Nanobody substitutions against a MarR-family transcriptional regulator

The target is a MarR-family transcriptional regulator from Velamenicoccus archaeovorus.

Target sequence: MSQLMPTIMRGILKRHADEVTSGEITISQYLVMEMLRRKGAMKMTQIALEMGITLPAATGLIDRLHGTKILDRLYDQDDRRVVRIHLTPKGCRLFLQLSRKREKMVKHIFGKISEEERQTYLKILRKIRDVIYEKP

Starting nanobody, numbered sequentially from its first residue: QVQLVESGGGLVQPGGSLRLSCAASRSVISKSDMGWYRQAPGKERESVASHTVKGGRLYADSVKGRFTISRDNAKNTVYLQMNSLKPEDTAVYYCTTLYYDDGEISWGQGTQVTVSS

Structure prediction before any mutation:
């Protein structure tokens, strides 16, 4: 178990880099886009916190995405000094294209197991999720 | 699949005001982040304002304090009130849905705003 999980994780990350993002953006940039797509506009500090990275690291990711017009910095109406990171329509379109590639990758990987195996796997994953997010 | 129609553009003198409207073909305004974008001749399309589904209103640095985005869910319409207009605001203005569930981004034809003396 302990050796198998890291091997599987590295394999999935490599496939994601090869088949989904394909050098177009990094995996970290994809995850920022996913988070913005799901949660809407966010402050840089929120992005850093949610990603589990330093503020300078988050700033670097955002600067590169801003330079390619994938996201914008917009100012809050109530406090004009507050900046929120917002996914552009170009960014939304790119994320959806990449999400379709990810769905194909996932379908290919899990298409080799039976429906019974898949249902058992999902049941186990739900139990693991509940343990991981259980409060002390 | 959402049709968006912009209106309210025109010719105005510097310092003037215009109110742009964006009518959606179906009840999408209450469920989507809505945005205004503009494109000046020879430039790339840029963000102007966003109205999030949670009520946040966000503005580009170049227009903050002068422009106000709002929505009327009952009329399925988004507005952009533009005050203190400058020649630099001259552009075609577009309304769009952001983060739409189906993932397809719809652009309207746009409405021309010209600020000139």
């Amino acid at each position: 178990m302990s050796q198998l999980m890291p091997t599987i994780m590295r394999g999935i990350l490599k496939r994601h880099a090869d088949e989904v993002t394909s050098g177009e953006i990094t995996i970290s940039q994809y995850l920022v886009m996913e988070m913005l797509r799901r949660k809407g506009a966010m402050k840089m500090t929120q992005i850093a916190l949610e990603m589990g990275i330093t503020l300078p690291a988050a700033t670097g990711l955002i600067d590169r995405l801003h330079g390619t017009k994938i996201l914008d910095r917009l100012y809050d109406q109530d406090d004009r000094r507050v900046v929120r990171i917002h996914l552009t329509p170009k960014g939304c379109r790119l994320f959806l294209q990449l999400s379709r590639k990810r769905e194909k990758m996932v379908k290919h990987i899990f298409g080799k197991i039976s429906e019974e195996e898949r249902q058992t796997y999902l049941k186990i994953l739900r139990k693991i999720r509940d343990v991981i997010y259980e409060k002390p | 699949q959402v049709q968006l129609v912009e209106s309210g553009g025109g010719l105005v003198q510097p310092g003037g005001s215009l109110r742009l409207s964006c009518a959606a073909s179906r009840s999408v305004i209450s469920k989507s982040d809505m945005g205004w974008y503009r494109q000046a001749p020879g430039k790339e399309r840029e963000s102007v304002a966003s109205h999030t589904v949670k009520g946040g209103r966000l503005y580009a640095d170049s227009v903050k304090g002068r422009f106000t985005i709002s929505r009327d869910n009952a009329k399925n319409t988004v507005y952009l009130q533009m005050n203190s207009l400058k020649p630099e605001d001259t552009a075609v203005y577009y309304c769009t849905t952001l983060y739409y569930d189906d993932g397809e981004i719809s652009w309207g034809q746009g409405t021309q705003v010209t600020v000139s003396s």

All structures and binding outcomes described here were computed; none was measured in an experiment.

Mutant 1. Given the CDR2 substitution Y59F, the binder was predicted to bind the target better. In the parent, Y59 paired backbone to backbone with the target's Y75 and packed its ring against the target's Q77. F59 kept both contacts, while L98 in CDR3 no longer packed on the target's H86. The ring seems to do the work here, and the hydroxyl was probably dispensable. Y59F was carried forward, so this mutant became the parent.

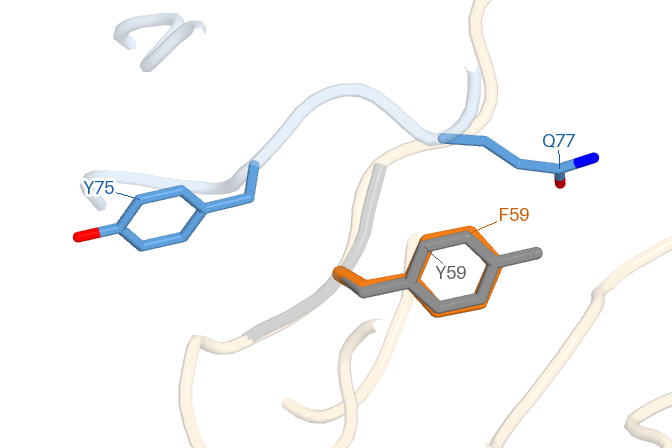
Y59F in close-up, with the old side chain gray, the new one orange and the target's Y75 and Q77 blue. Dashes in these pictures mark polar contacts in a single prediction; a bond that most other predictions lack is treated as absent in the text.

Mutant 2. This one joined F59Y, which undid the previous substitution, to T96F in CDR3. I'd call the pair a predicted loser for binding the target. Y59 regained its hydroxyl and formed a hydrogen bond to the target's Q77. F96 packed on the target's P89, which T96 had scarcely met, and L58 added packing on H86. The contacts thus grew while the prediction fell, and they don't explain why. Nor can the blame be split between the two substitutions. The parent stayed.

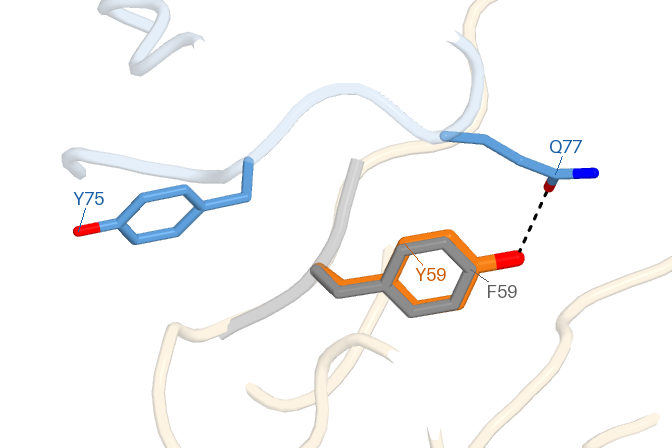
F59Y in close-up beside the target's Y75 and Q77.

Mutant 3. What was modeled here was R57Y, in CDR2, and it appeared to impair binding to the target. R57 had shared a backbone-to-backbone hydrogen bond with the target's Q77 and packed on that same residue. Y57 did both as well, so the listed contacts were unchanged. What did change was charge: tyrosine lacks arginine's positive charge, and that loss may be the cost. The parent was kept.

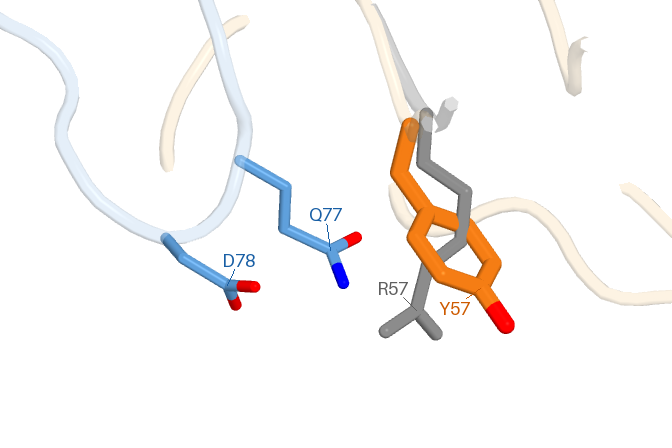
R57Y in close-up, with the target's Q77 and D78.

Mutant 4. R57Q, at the same CDR2 position, yielded a binder predicted to grip the target less firmly than the parent did. Q57 kept the backbone pairing and the packing on the target's Q77, and it even added a side-chain hydrogen bond to that residue. The extra bond evidently didn't make up the difference. Glutamine is polar but uncharged, so the missing positive charge is again a reasonable inference. The parent remained R57.

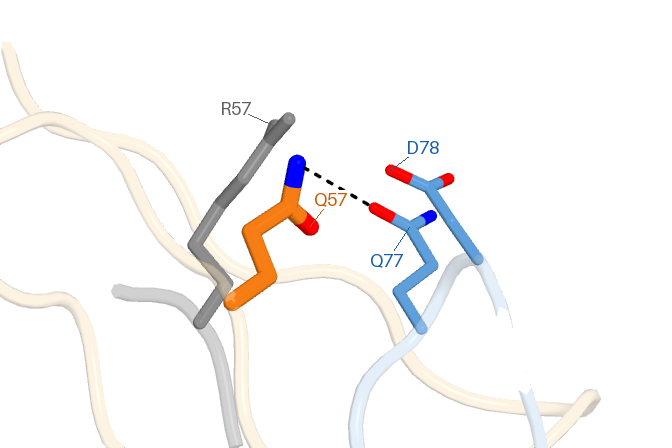
R57Q in close-up, with the target's Q77 and D78.

Mutant 5. Given L58I, in CDR2, the binder was predicted to bind the target much worse. L58 had packed on the target's L74, D76 and R84. With I58, the model no longer placed the binder with confidence, so there are no new contacts to compare. Isoleucine is as greasy as leucine and the same size, differing only in where it branches. The position may therefore be sensitive to side-chain shape, though the contacts can't confirm it. The parent stayed.

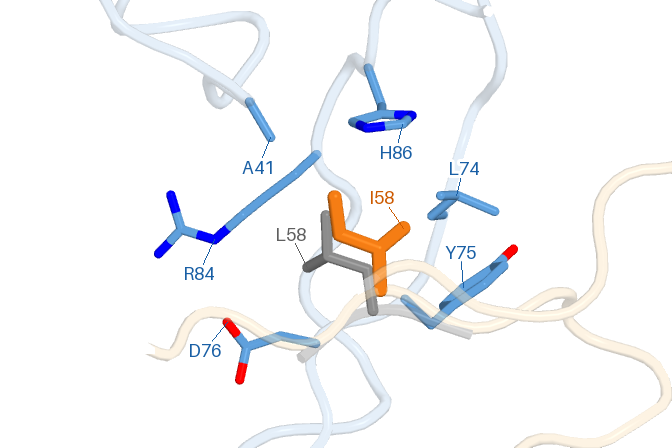
L58I laid onto the earlier design's pose, with the target's L74, D76 and R84 among the residues drawn.

Mutant 6. Here L58D in CDR2 was combined with Y100K in CDR3. I'd call the combination a heavy loser for binding the target, by prediction. L58 had packed on the target's L74, D76 and R84; Y100 had packed on the target's R37 and hydrogen-bonded to it through its backbone. The mutant had no reliable pose. Each substitution put a charge where an uncharged side chain had been, which may have suited neither site, but their effects can't be separated. Neither was carried forward.

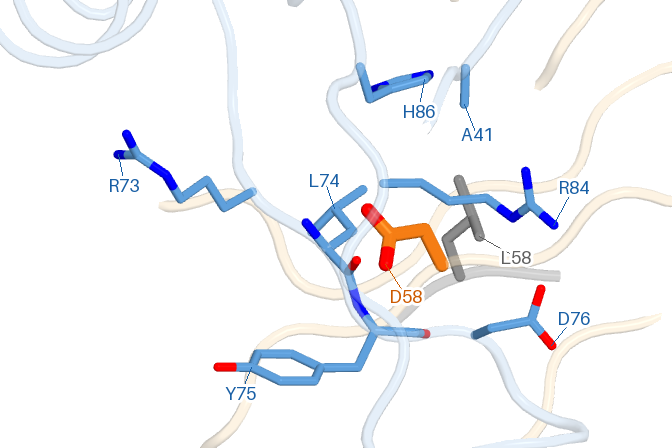
L58D laid onto the earlier design's pose, near the target's L74, D76 and R84.

Mutant 7. What was modeled was D33N, in CDR1, and it appeared to impair binding to the target. D33 had only grazed the target's H86. N33 was just as loosely engaged, now near the target's G40 and A41. Asparagine is close to aspartate in size but carries no charge, so the lost negative charge near H86 may have mattered more than the faint contact suggested. The parent kept D33.

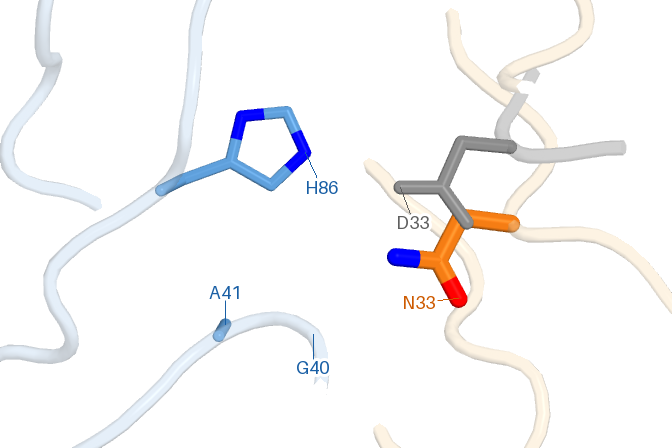
D33N in close-up, with the target's G40, A41 and H86.

Mutant 8. D33A in CDR1 together with L58W in CDR2 yielded a binder predicted to grip the target far less firmly than the parent. D33 had lain at the edge of contact with the target's H86, while L58 had packed on its L74, D76 and R84. No trustworthy placement came out for the double mutant. Tryptophan is much bulkier than leucine and may not have fitted, but A33 could also have contributed. The parent was unchanged.

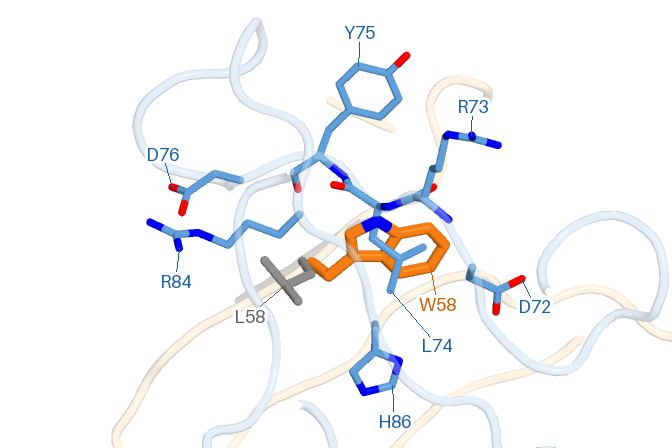
L58W laid onto the earlier design's pose, with the target's L74, D76, R84 and H86 among the residues drawn.

Mutant 9. Given D33Y in CDR1 and S50D in CDR2, the binder was predicted to bind the target much worse. In the parent, S50 hydrogen-bonded to the target's H86, and D33 lightly touched the same histidine. The mutant's pose was too uncertain to read contacts from. Position 33 again lost its negative charge, which may be part of the cost, but S50D was never tried alone. Both substitutions were dropped.

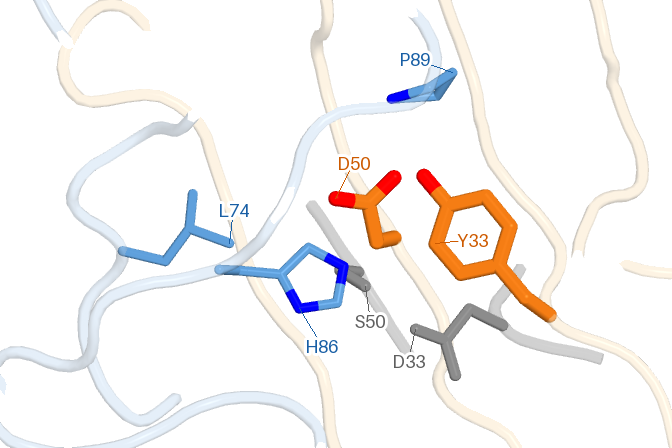
D33Y and S50D in close-up, with the target's L74, H86 and P89.

Mutant 10. R57Q, in CDR2, returned, now with Y100E in CDR3. I'd call the pair a heavy loser for binding the target, again by prediction. R57 had paired with and packed on the target's Q77, and Y100 had held the target's R37 by packing and a backbone hydrogen bond. The model gave no dependable pose. R57Q alone had been predicted worse, but not by so much, so Y100E probably added to the damage, perhaps through loss of the aromatic ring. The parent stayed.

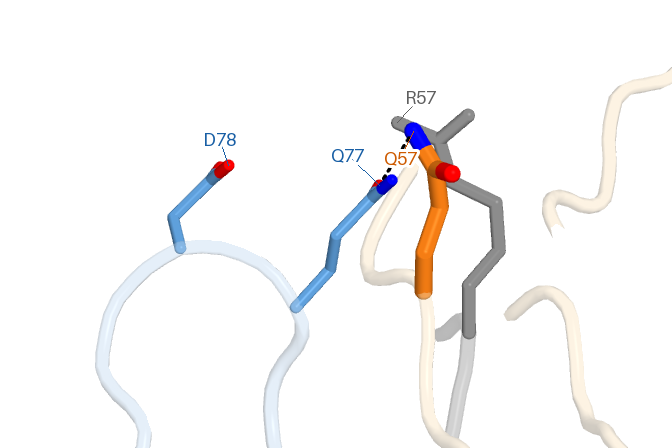
R57Q in close-up, with the target's Q77 and D78.

Mutant 11. What was modeled was I105P, in CDR3, and it appeared to leave binding to the target about unaffected. I105 had packed on the target's P89, C92 and R93, and P105 packed on the same three. L98 also regained its packing on H86. Proline is smaller than isoleucine but still nonpolar, which probably suffices for this patch. With no predicted gain, the parent kept I105.

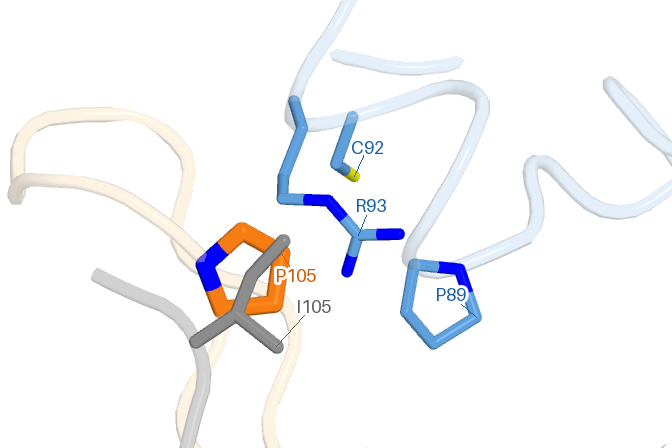
I105P in close-up, with the target's P89, C92 and R93.

Mutant 12. S50Q, in CDR2, yielded a binder predicted to grip the target more firmly than the parent. S50 had made a hydrogen bond to the target's H86. Q50 gave that up and packed on both H86 and the neighboring L74 instead. The longer side chain likely gained more from this wider contact than it lost with the single bond. S50Q was carried forward, and this mutant became the new parent, alongside F59.

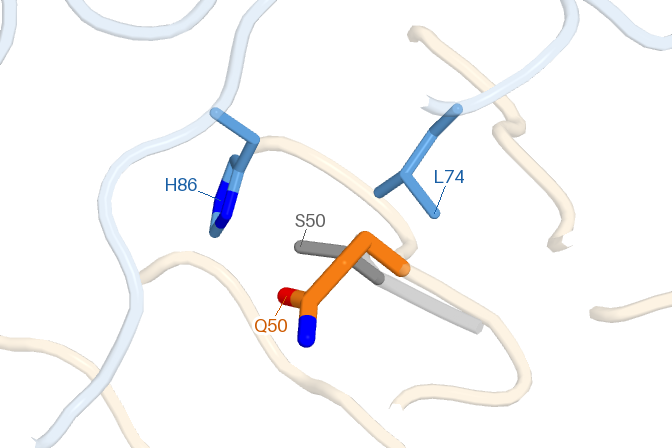
S50Q in close-up, with the target's L74 and H86.

Mutant 13. Given R57T in CDR2 and Y100H in CDR3, the binder was predicted to bind the target much worse. In this parent, R57 also formed a salt bridge with the target's D78. T57 lost it, though it kept the backbone pairing and packing with Q77 and added a hydrogen bond there. H100 kept its backbone bond to the target's R37 but lost the packing on R37 and G40. K54's hydrogen bond to the backbone of the target's K39 went too. The lost salt bridge is a likely contributor, but the two substitutions weren't separated. The parent stayed.

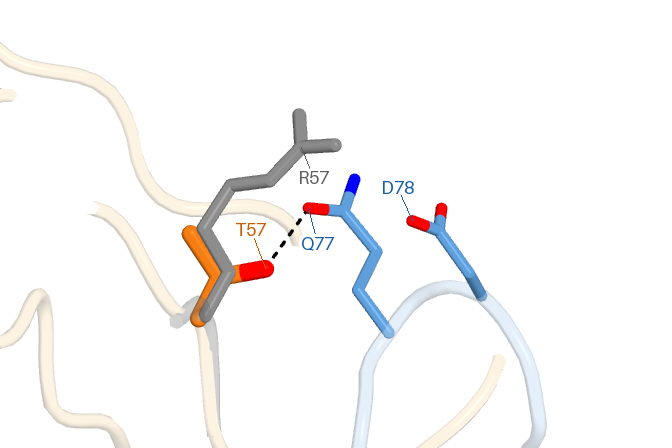
R57T in close-up, with the target's Q77 and D78.

Mutant 14. Two CDR3 substitutions, Y99F and I105P, were made together. I'd call the pair a predicted winner for binding the target. Y99 had merely brushed the target's R37; F99 hydrogen-bonded to it through its backbone, as D101 now did, while Y100 lost its own such bond. E104 gained a salt bridge with the target's R100, and P105 packed on P89, C92 and now R93. The new pairing of opposite charges may have helped. I105P alone had been neutral in an earlier parent, which points toward Y99F or the combination without proving either. Both were carried forward into a new parent.

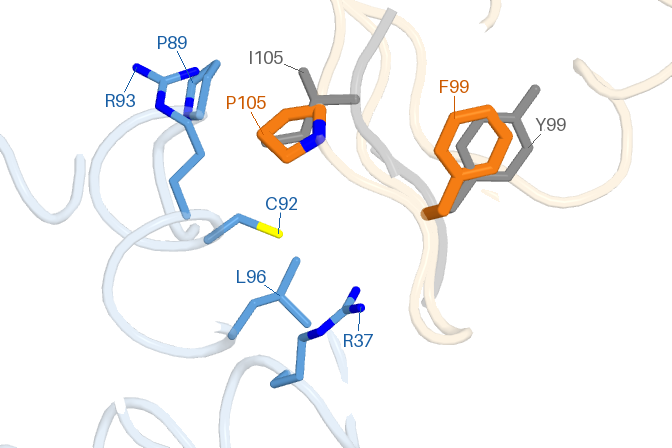
Y99F and I105P in close-up, with the target's R37, P89, C92 and R93 among the residues drawn.

Mutant 15. What was modeled was T96E with D101S, both in CDR3, and the pair appeared to impair binding to the target severely. T96 had packed on the target's P89, but E96 only skimmed C92. D101's backbone bond to R37 was lost, with S101 barely in reach. The whole pose shifted, costing D33 its hydrogen bond to H86 and Y37 its hydrogen bond to D72. New contacts from R45 and G103 didn't compensate. Placing a charged glutamate where T96 had met a proline may have been unfavorable, but D101S can't be excluded as the cause. The parent stayed.

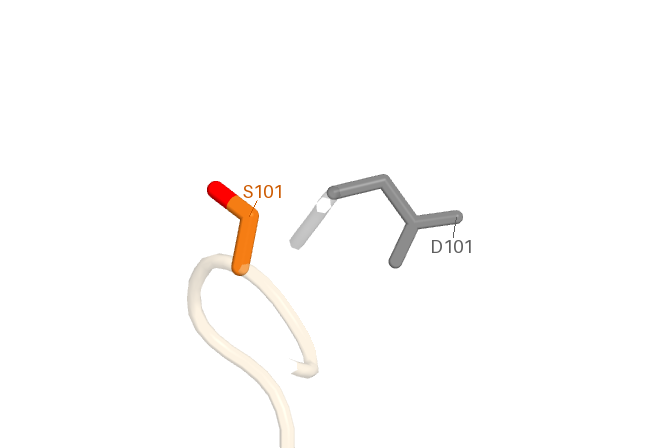
D101S, with the old binder laid onto the new pose; no target residue is close enough to be drawn.

Mutant 16. D33P, in CDR1, yielded a binder predicted to grip the target far less firmly than the parent. D33 had hydrogen-bonded to the target's H86, whereas P33 could only pack on it. Q50 picked up a hydrogen bond to H86, and F99 packed on R37 and L87. Against that, F99 lost its backbone bond to R37, Y100 its packing there, and K54 its bond to K39's backbone. Losing the acidic side chain beside H86 is the likeliest reason. The parent kept D33.

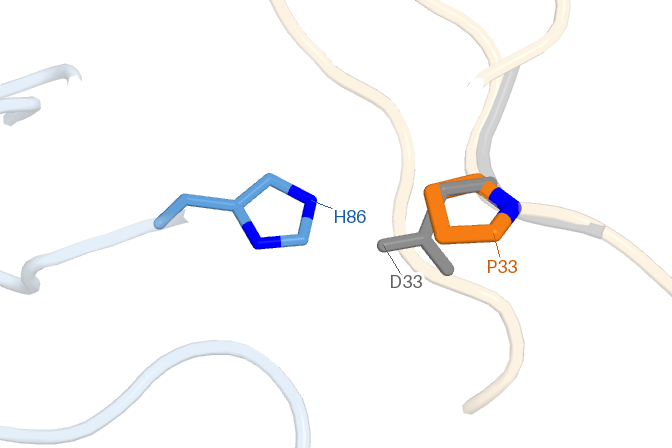
D33P in close-up, with the target's H86.

Mutant 17. Given F59Y, in CDR2, the binder was predicted to bind the target about as well as before. Y59 kept the backbone pairing with the target's Y75 and the packing on Q77, and its side chain added a hydrogen bond to Q77. That bond brought no clear predicted benefit, which fits the idea that the ring matters more than the hydroxyl. The parent kept F59.

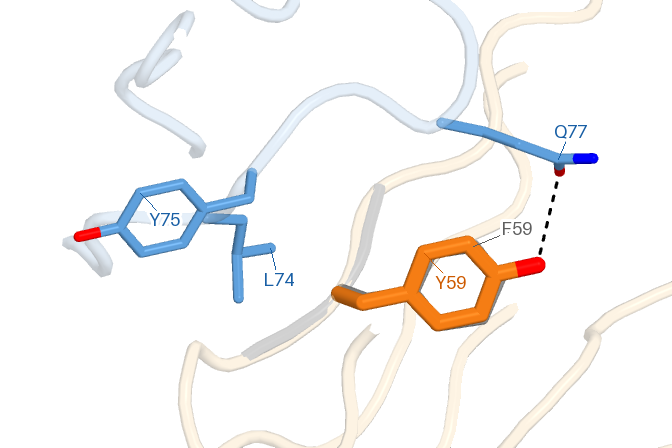
F59Y in close-up, with the target's L74, Y75 and Q77.

Mutant 18. The last mutant combined Q50N in CDR2 with L98I in CDR3. I'd call the pair roughly neutral for binding the target, by prediction. Q50 had packed on the target's L74 and H86; the shorter N50 lost L74 but hydrogen-bonded to H86. L98 had packed on P89, and I98 reached T88 and C92 as well. R57 also gained a side-chain hydrogen bond to Q77. Gains and losses may have offset each other, though the pair hides any opposing effects. Neither substitution was carried forward.

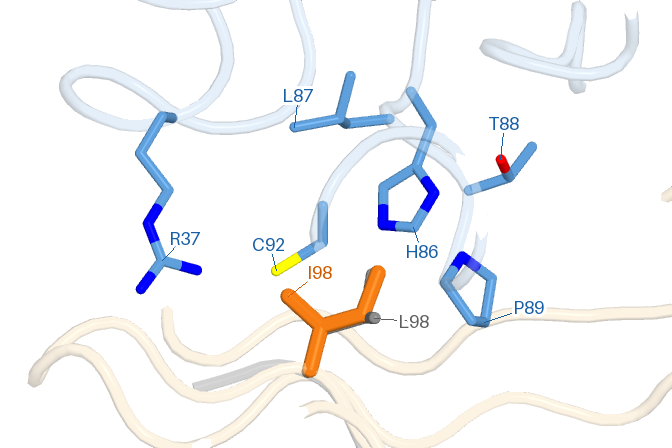
L98I in close-up, with the target's H86, T88, P89 and C92 among the residues drawn.

The best design overall was therefore the parent set by mutant 14, carrying S50Q, Y59F, Y99F and I105P. It was predicted to bind far better than the starting nanobody, though the model was only moderately confident in its interface.

Final nanobody sequence: QVQLVESGGGLVQPGGSLRLSCAASRSVISKSDMGWYRQAPGKERESVAQHTVKGGRLFADSVKGRFTISRDNAKNTVYLQMNSLKPEDTAVYYCTTLFYDDGEPSWGQGTQVTVSS

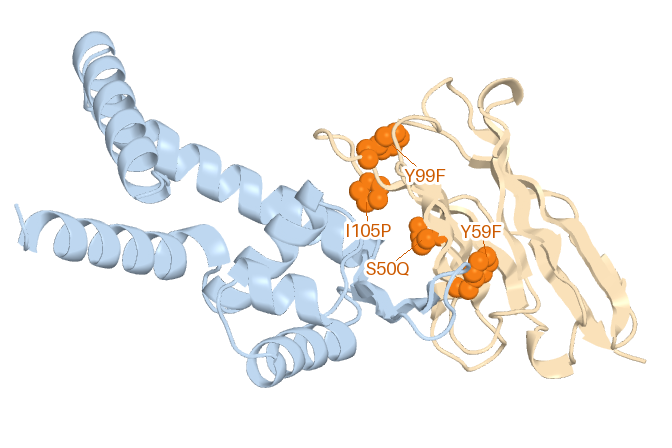
The whole final complex, target pale blue and binder pale orange, with the side chains that differ from the start as orange spheres.

Taken together, the predictions favor a binder that meets this target along two fronts. On the CDR2 side, position 58 wants leucine, packed on the target's L74, D76 and R84; isoleucine alone was predicted to be much worse, and aspartate and tryptophan fared badly in pairs. Position 57 wants arginine, whose positive charge can face D78; uncharged replacements were predicted to be worse even when they kept their hold on Q77. Position 59 wants an aromatic ring, with or without a hydroxyl. Position 50 favors a longer polar side chain, such as glutamine, that can pack on L74 and H86. Beside it, CDR1 should keep the acid D33 near H86, since every replacement tried there was predicted to be worse.

On the CDR3 side, the target's P89, C92 and R93 accept a nonpolar residue at position 105, either isoleucine or proline. Tyrosine is the safest choice at position 100, near R37, although its replacements were tested only alongside other substitutions. Phenylalanine at 99 looks favorable, but it was tested only with I105P. Keeping T96 and D101 is prudent for the same kind of reason: their changes did poorly, but never alone. What to avoid, above all, is removing the charges at 33 and 57, reshaping L58, or counting on an added hydrogen bond to Q77 to make up for either.